# A nanobody against a GIY-YIG nuclease family protein

The target was a GIY-YIG nuclease family protein from Eubacteriales: MAKKETNAPMTGQDSTGNEKKSRAGTCPSGFYIYIGPNIKKHIQTGTIYRGTRAHALKQAAEAIKAYPLVKTLIVSGDALPEARLKVKAPGNALYANYMKLKLMGKEGK

The starting binder was this nanobody, numbered sequentially along its chain: QLQLVESGGGLVQAGGSMRLSCAASRNIRGYLTGWHRQAPGKQRELVAKILDDETLYADSVKGRFTISRDNTKNTVYLQMNSLKVEDTAVYYCAASSVDDDYDYWGQGTQVTVSS

In silico complex, binder last:
Amino acid sequence: MAKKETNAPMTGQDSTGNEKKSRAGTCPSGFYIYIGPNIKKHIQTGTIYRGTRAHALKQAAEAIKAYPLVKTLIVSGDALPEARLKVKAPGNALYANYMKLKLMGKEGK
Amino acid sequence: QLQLVESGGGLVQAGGSMRLSCAASRNIRGYLTGWHRQAPGKQRELVAKILDDETLYADSVKGRFTISRDNTKNTVYLQMNSLKVEDTAVYYCAASSVDDDYDYWGQGTQVTVSS
């Protein structure tokens, strides 16, 4: 691999800036998305939050206060392909939380 | 497509009991299932829902109605005790899953509570 990355710290301004953000725990896609069921008056499936996870959770705070499981279904754009599979697969926590939200809130109809 | 058929409705005296059954045409494991009702001139309203071992009841029926499910028989039940005249309605079975924007609905069964 790139020999300039072995043992040597890289400045965040080199050609790998996005990769450094990913390795420093930032979300490379730059967004979070709610993949749970639609909950009328609280949150819609597919709502996108640009920025950090903290910002996403702040923007969804009212919905999370009303339905704490909403927090578990706000996923990064990077995790979305896998999360869509897990949310449809019985036995996964995302699936269980999705269906529990559907039990508690019928308002998405 | 999932088909739901309700049975067990009829005429019952106030204070009496009745058990509704909802037979599904195929395996309902993993479905959110439940009962709704519609009285004449009123909007359809939730009565009870069940997902695995978790339930939710309308306030008007808490303590009087019990929803249960037998996955081996693909059947959802509604045990109705201490029936009141205001429980008179057509009762509908419903089911939904992650993959559908639609709920599946039965044709309904009439419950009439006489004073």

Binding was never measured; every structure and outcome described here was a computed prediction.

## CDR1 and CDR2

The first mutant, I50F+E54Y, put two aromatic side chains into CDR2. The starting design had no reliable placement on the target, so neither original residue had assignable contacts. The modelled interface was plausibly less stable after the change. The mutant could not be placed either, leaving no contacts to explain the result, and it was dropped.

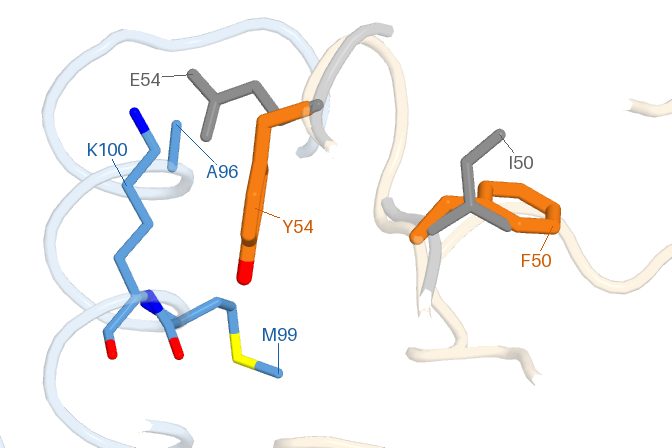
Binder mutations I50F+E54Y near target A96, M99 and K100, with the old binder laid onto the new pose, old side chains in gray, new ones in orange and target residues in blue. Only one of the repeated predictions is pictured each time, with dashes for its possible hydrogen bonds; the text goes by what most predictions agree on, which may be fewer bonds.

T33V+E54L made one position in CDR1 and one in CDR2 hydrophobic, again where no partners were known. Once these mutations were introduced, the nanobody became a weaker binder in the prediction. Its position stayed uncertain, as did the cause of the decline, and the starting design was retained.

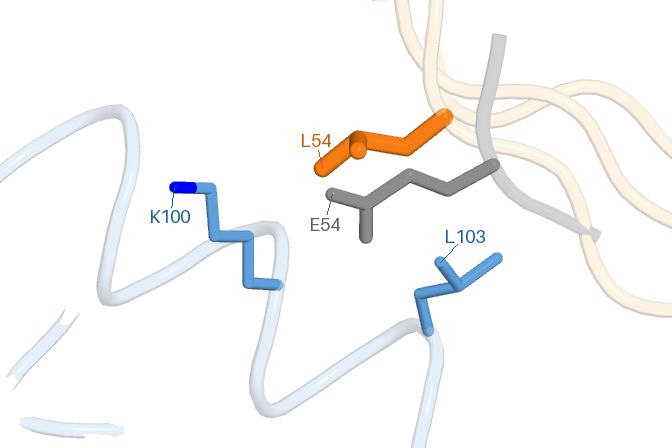
Binder mutation E54L beside target K100 and L103.

## CDR3 and the surface around target Y98 and K102

S97E+D99F added an acid at one CDR3 position and replaced an acid with an aromatic ring at another; neither old residue had defined contacts. This mutant was predicted to be a far better binder than the starting design and became the best design so far. It took up a well-defined pose, with binder F99 against target K88, Y98 and M99, and a backbone hydrogen bond from binder E97 to target K102. The ring probably suited the largely nonpolar surface formed by a tyrosine, a methionine and the stem of a lysine, although the two mutations were not separated.

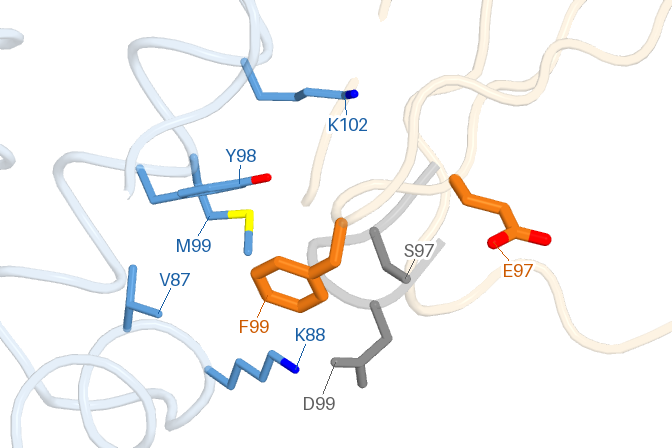
Binder mutations S97E+D99F with target V87, K88, Y98, M99 and K102.

F99E+D100Q replaced that ring and its neighbor, binder D100, which had a backbone hydrogen bond to target K102. The resulting sequence was computed to bind far more loosely and was discarded. No dependable pose remained. A likely reason was that glutamate could not cover the nonpolar patch and would be costly to remove from water.

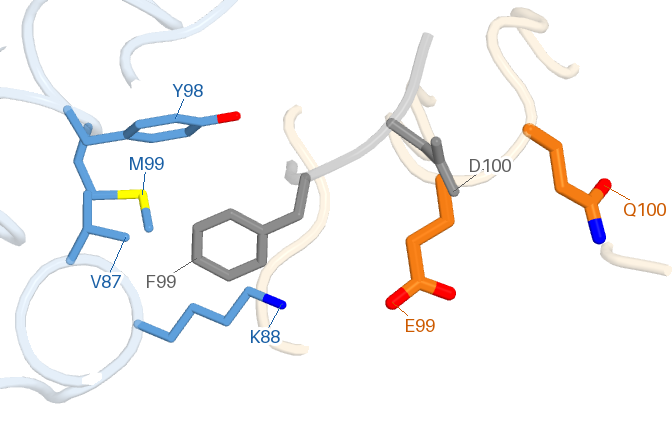
Binder mutations F99E+D100Q, laid onto the earlier design's pose, with target V87, K88, Y98 and M99.

S96D+D100G changed binder S96, which had no lasting contact, and D100, with its backbone bond to target K102. The substitutions enhanced predicted affinity, and both were carried forward. Binder D96 formed a salt bridge with target K102, while G100 preserved the backbone bond. In effect, a negative charge had moved along the loop, apparently to a better place for meeting the lysine.

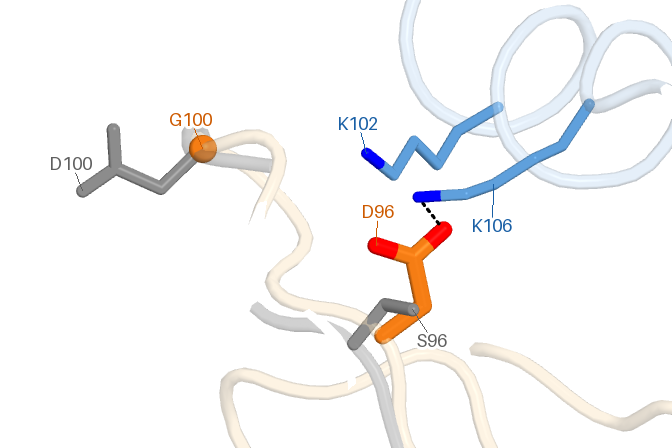
Binder mutations S96D+D100G with target K102 and K106.

V98G+D101Y altered binder V98, which lay against target Y98 and M99 and had a backbone hydrogen bond to that tyrosine, and binder D101, which rested on target N38. The predicted interface was far less stable afterward, and neither mutation was kept. The binder no longer had a clear placement. Glycine may have removed nonpolar contact and loosened the loop, while tyrosine may have been too bulky for the aspartate's site.

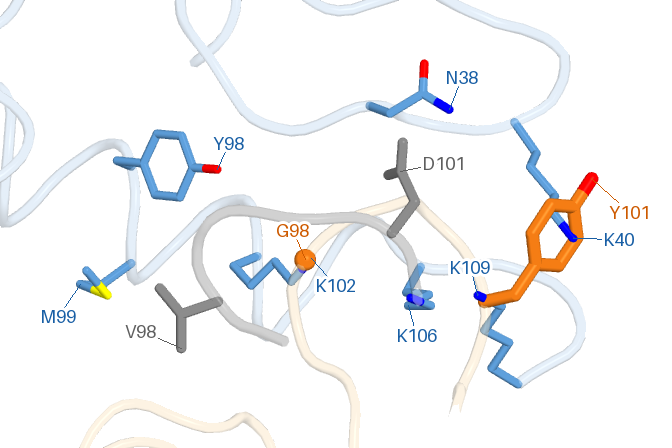
Binder mutations V98G+D101Y, laid onto the earlier design's pose, with target residues including N38, Y98, M99 and K102.

## The loops along target M99 to L103

E54L+D96E+D103E changed three acids. Binder E54 had only grazed target L103, binder D96 held the salt bridge to target K102, and binder D103 brushed target K109. With these mutations the nanobody became a tighter binder in the model, and the new best design so far. Binder L54 settled against target M99, K100 and L103; binder E96 kept the salt bridge and also lay along target K102; binder E103 had no persistent partner. Leucine's nonpolar surface and glutamate's longer reach could both have helped. E54L had earlier been part of a poorer mutant, so any benefit presumably depended on the surrounding sequence.

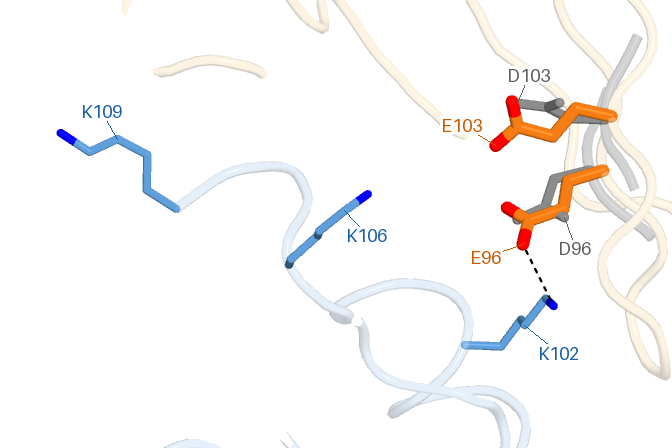
Binder mutations D96E+D103E with target K102, K106 and K109.

L51M+F99L exchanged two hydrophobic residues for others. Binder L51 had touched target M99 and K102, and binder F99 had covered target K88, Y98 and M99. The mutant was predicted to bind far more poorly than the best design so far and was set aside. Its pose became uncertain, suggesting that at least one of these sites needed a particular shape as well as nonpolar character.

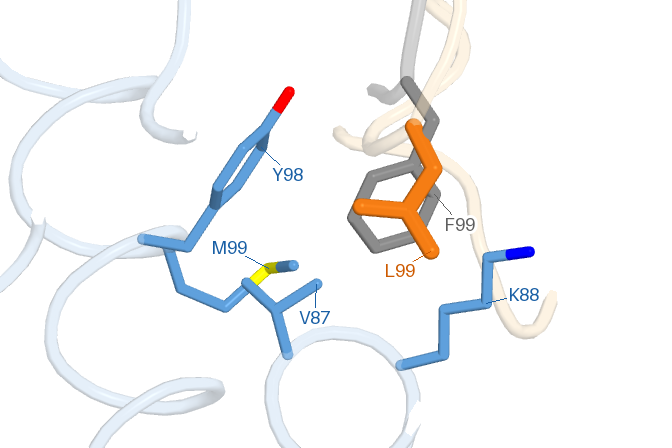
Binder mutation F99L with target V87, K88, Y98 and M99.

F99D+G100D restored two starting aspartates, replacing the same ring and the glycine whose backbone bonded to target K102. This sequence bound far more loosely in the prediction and was not retained. It had no settled position, which suggested that binder L54 and E96 could not hold the interface once these two sites were acidic again.

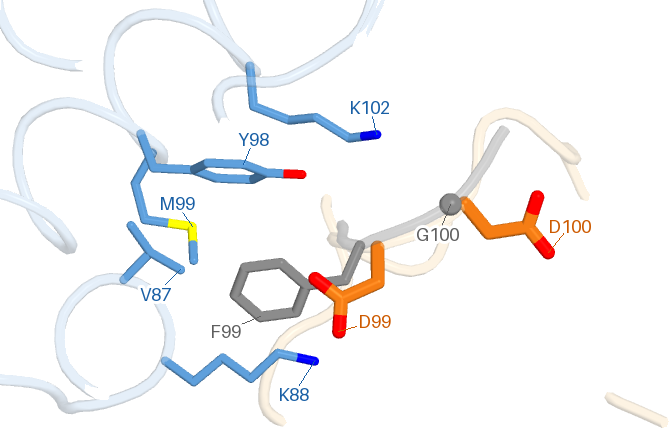
Binder mutations F99D+G100D with target V87, K88, Y98, M99 and K102.

L56I+V98S+G100A involved binder L56, which rested on target L103, and binder V98, which lay on target Y98 and M99. Both V98 and G100 of the binder had backbone bonds to target K102. The substitutions sharply reduced predicted affinity and were rejected. The backbone bonds survived, and binder I56 and L32 reached target E107 and K106, respectively. However, binder S98 no longer packed against target Y98, binder L54 left target M99, and binder K49 lost its hydrogen bond to the backbone of target L103. Thinner nonpolar packing plausibly outweighed the new contacts.

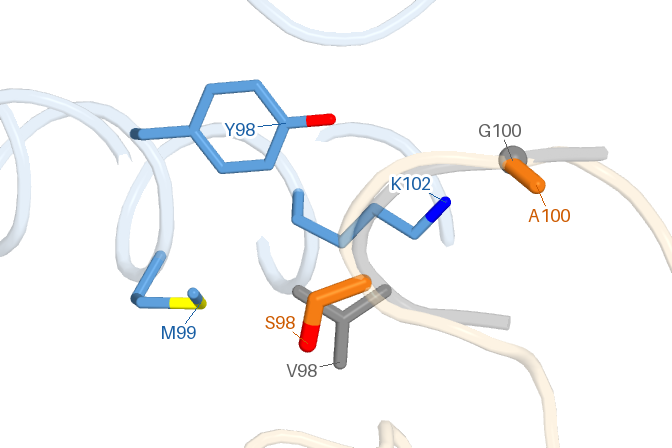
Binder mutations V98S+G100A with target Y98, M99 and K102.

## CDR1 and CDR2 against the target helix

L32Q+L51K put polar side chains in place of binder L32, which touched target K102 and L103, and binder L51, which touched target M99 and K102. The modelled interface was plausibly less stable, so the leucines stayed. Binder Q32 kept its partners and added hydrogen bonds to their backbones, but binder K51 retained only target M99. Target K102 gained a salt bridge with binder D101 and lost its backbone bond with binder V98. The new polar bonds may not have repaid the cost of placing a positive charge near that lysine.

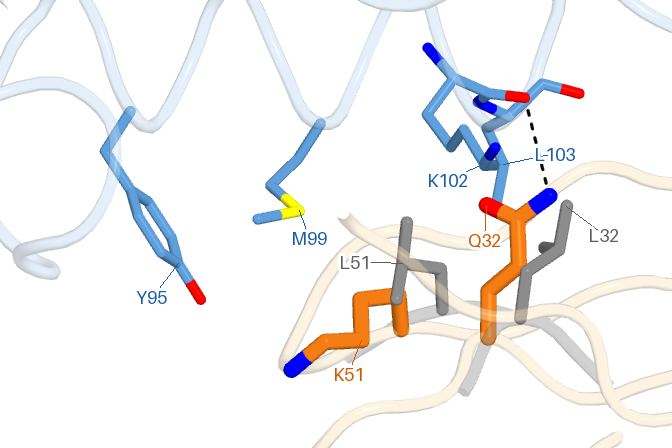
Binder mutations L32Q+L51K with target Y95, M99, K102 and L103.

L32I+L51R changed the same leucines on target M99, K102 and L103. By the prediction, this was likely a far poorer binder than the best design so far, and it was dropped. Binder I32 held both contacts, whereas binder R51 only skimmed target Y95 and M99. Binder L54 also lost target M99, and binder V98 lost its backbone bond to target K102. Together, the two mutants suggested that long, positive side chains fitted binder position 51 badly, although position 32 changed in both.

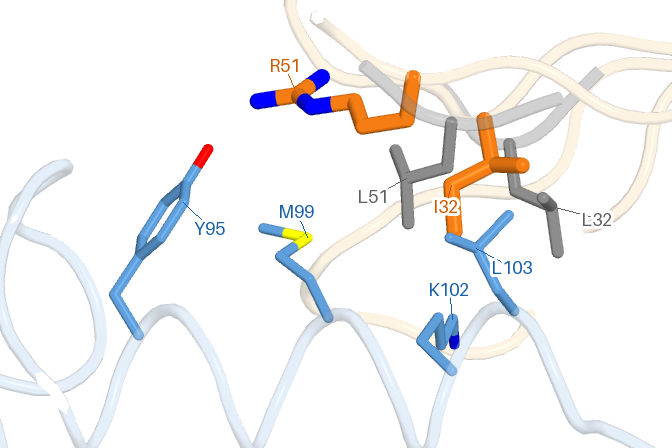
Binder mutations L32I+L51R with target Y95, M99, K102 and L103.

L54W+G100E enlarged binder L54, which lay across target M99, K100 and L103, and binder G100, backbone-bonded to target K102. The sequence was expected to bind far more loosely and was not kept. Binder W54 touched target A96, M99 and K100 but missed L103. Binder E100 kept the backbone bond, and binder D101 gained a salt bridge to target K102. The large indole may have fitted the helix less well, or CDR3 may have needed glycine's flexibility.

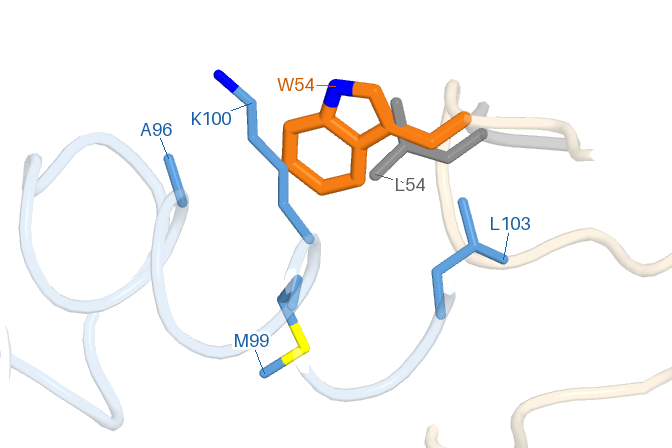
Binder mutation L54W with target A96, M99, K100 and L103.

## The edge near target E107

L56H+G100R replaced the binder leucine resting on target L103 and the glycine bonded to target K102. The pair reduced computed affinity and was discarded. Binder H56 touched target L103 and E107 and hydrogen-bonded to the latter, and binder D101 again paired with target K102. Binder R100, however, lost the backbone bond and scarcely reached that lysine. This loss, perhaps with repulsion between like charges, could have outweighed the additions.

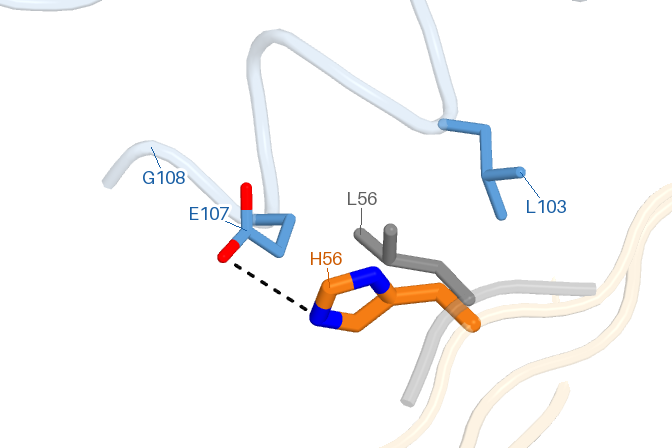
Binder mutation L56H with target L103, E107 and G108.

K49N+G100L changed the same glycine together with binder K49, which lay against target L103 and E107 and hydrogen-bonded to the backbone of that leucine. The predicted interface was plausibly less stable, leaving the best design so far unchanged. Binder N49 made only glancing contact with target L103 and K106, and binder L100 had no steady partner. Binder L32 shifted from target K102 to K106, and target K102 lost its backbone bond with binder E97 while gaining the salt bridge with binder D101. Asparagine was probably too short to stand in for lysine, and leucine may have distorted CDR3.

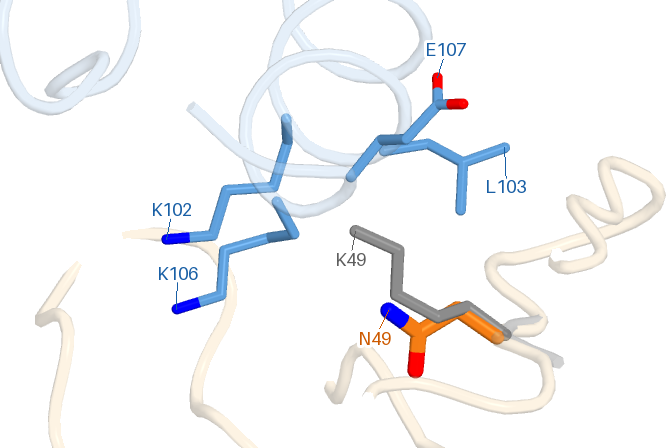
Binder mutation K49N with target K102, L103, K106 and E107.

## CDR3 from position 96 to 100

E96S+E97G removed two acids facing target K102: binder E96 supplied packing and a salt bridge, and binder E97 a backbone hydrogen bond. With these mutations the nanobody became a far weaker binder in the model, and both were rejected. No trustworthy pose was found. Loss of the charge pair and a more mobile loop were both reasonable explanations.

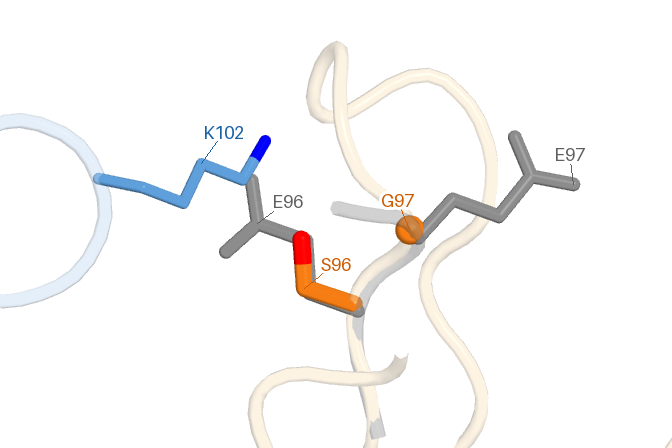
Binder mutations E96S+E97G, laid onto the earlier design's pose, with target K102.

T33V+F99D+G100D changed binder T33, which had no regular contact, along with the ring on target K88, Y98 and M99 and the glycine bonded to target K102. The mutant was predicted to be a far poorer binder than the best design so far and was dropped. As with F99D+G100D alone, it could not be placed reliably, so the added valine apparently did not make up for the changes in CDR3.

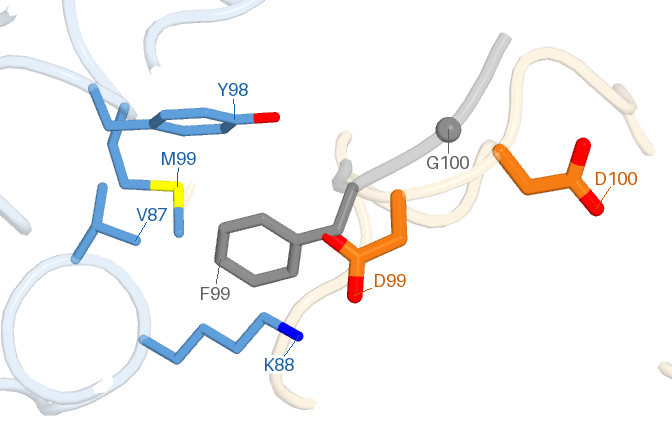
Binder mutations F99D+G100D with target V87, K88, Y98 and M99.

## The interface as a whole

The best design overall came from the E54L+D96E+D103E mutant and was predicted to bind far better than the start, with a well-defined interface. It differed from the starting nanobody by E54L+S96E+S97E+D99F+D100G+D103E.

Its sequence was: QLQLVESGGGLVQAGGSMRLSCAASRNIRGYLTGWHRQAPGKQRELVAKILDDLTLYADSVKGRFTISRDNTKNTVYLQMNSLKVEDTAVYYCAAEEVFGDYEYWGQGTQVTVSS

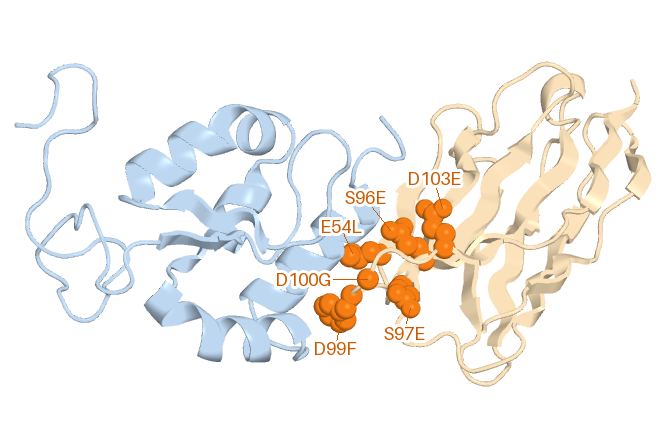
The whole final complex, with the target in pale blue, the binder in pale orange and side chains that differ from the start as orange spheres.

The predictions favored a binder that covered the target helix at Y98, M99 and L103 with nonpolar side chains and surrounded target K102 with polar partners. Because mutations came in groups, each position's preference remained an inference. In the binder's CDR3, the favored pattern was phenylalanine at 99, valine at 98, an acid at 96 for the salt bridge, and backbone hydrogen bonds from E97, V98 and a small, flexible G100.

Outside CDR3, the predictions favored leucines at binder positions 32, 51, 54 and 56, and a long lysine at 49 reaching target L103 and E107. At the rim, binder H36 and L46 met target E107, while binder D52 and D101 hydrogen-bonded to target Y95 and N38, respectively.

The binder changes to avoid, on these predictions, were an acid or leucine at 99, a smaller residue at 98, a positive charge at 51, a bulky aromatic at 54, replacement of glycine at 100, and removal of the acids at 96 and 97. Extra hydrogen bonds or salt bridges did not improve predicted binding when established contacts were lost along the way.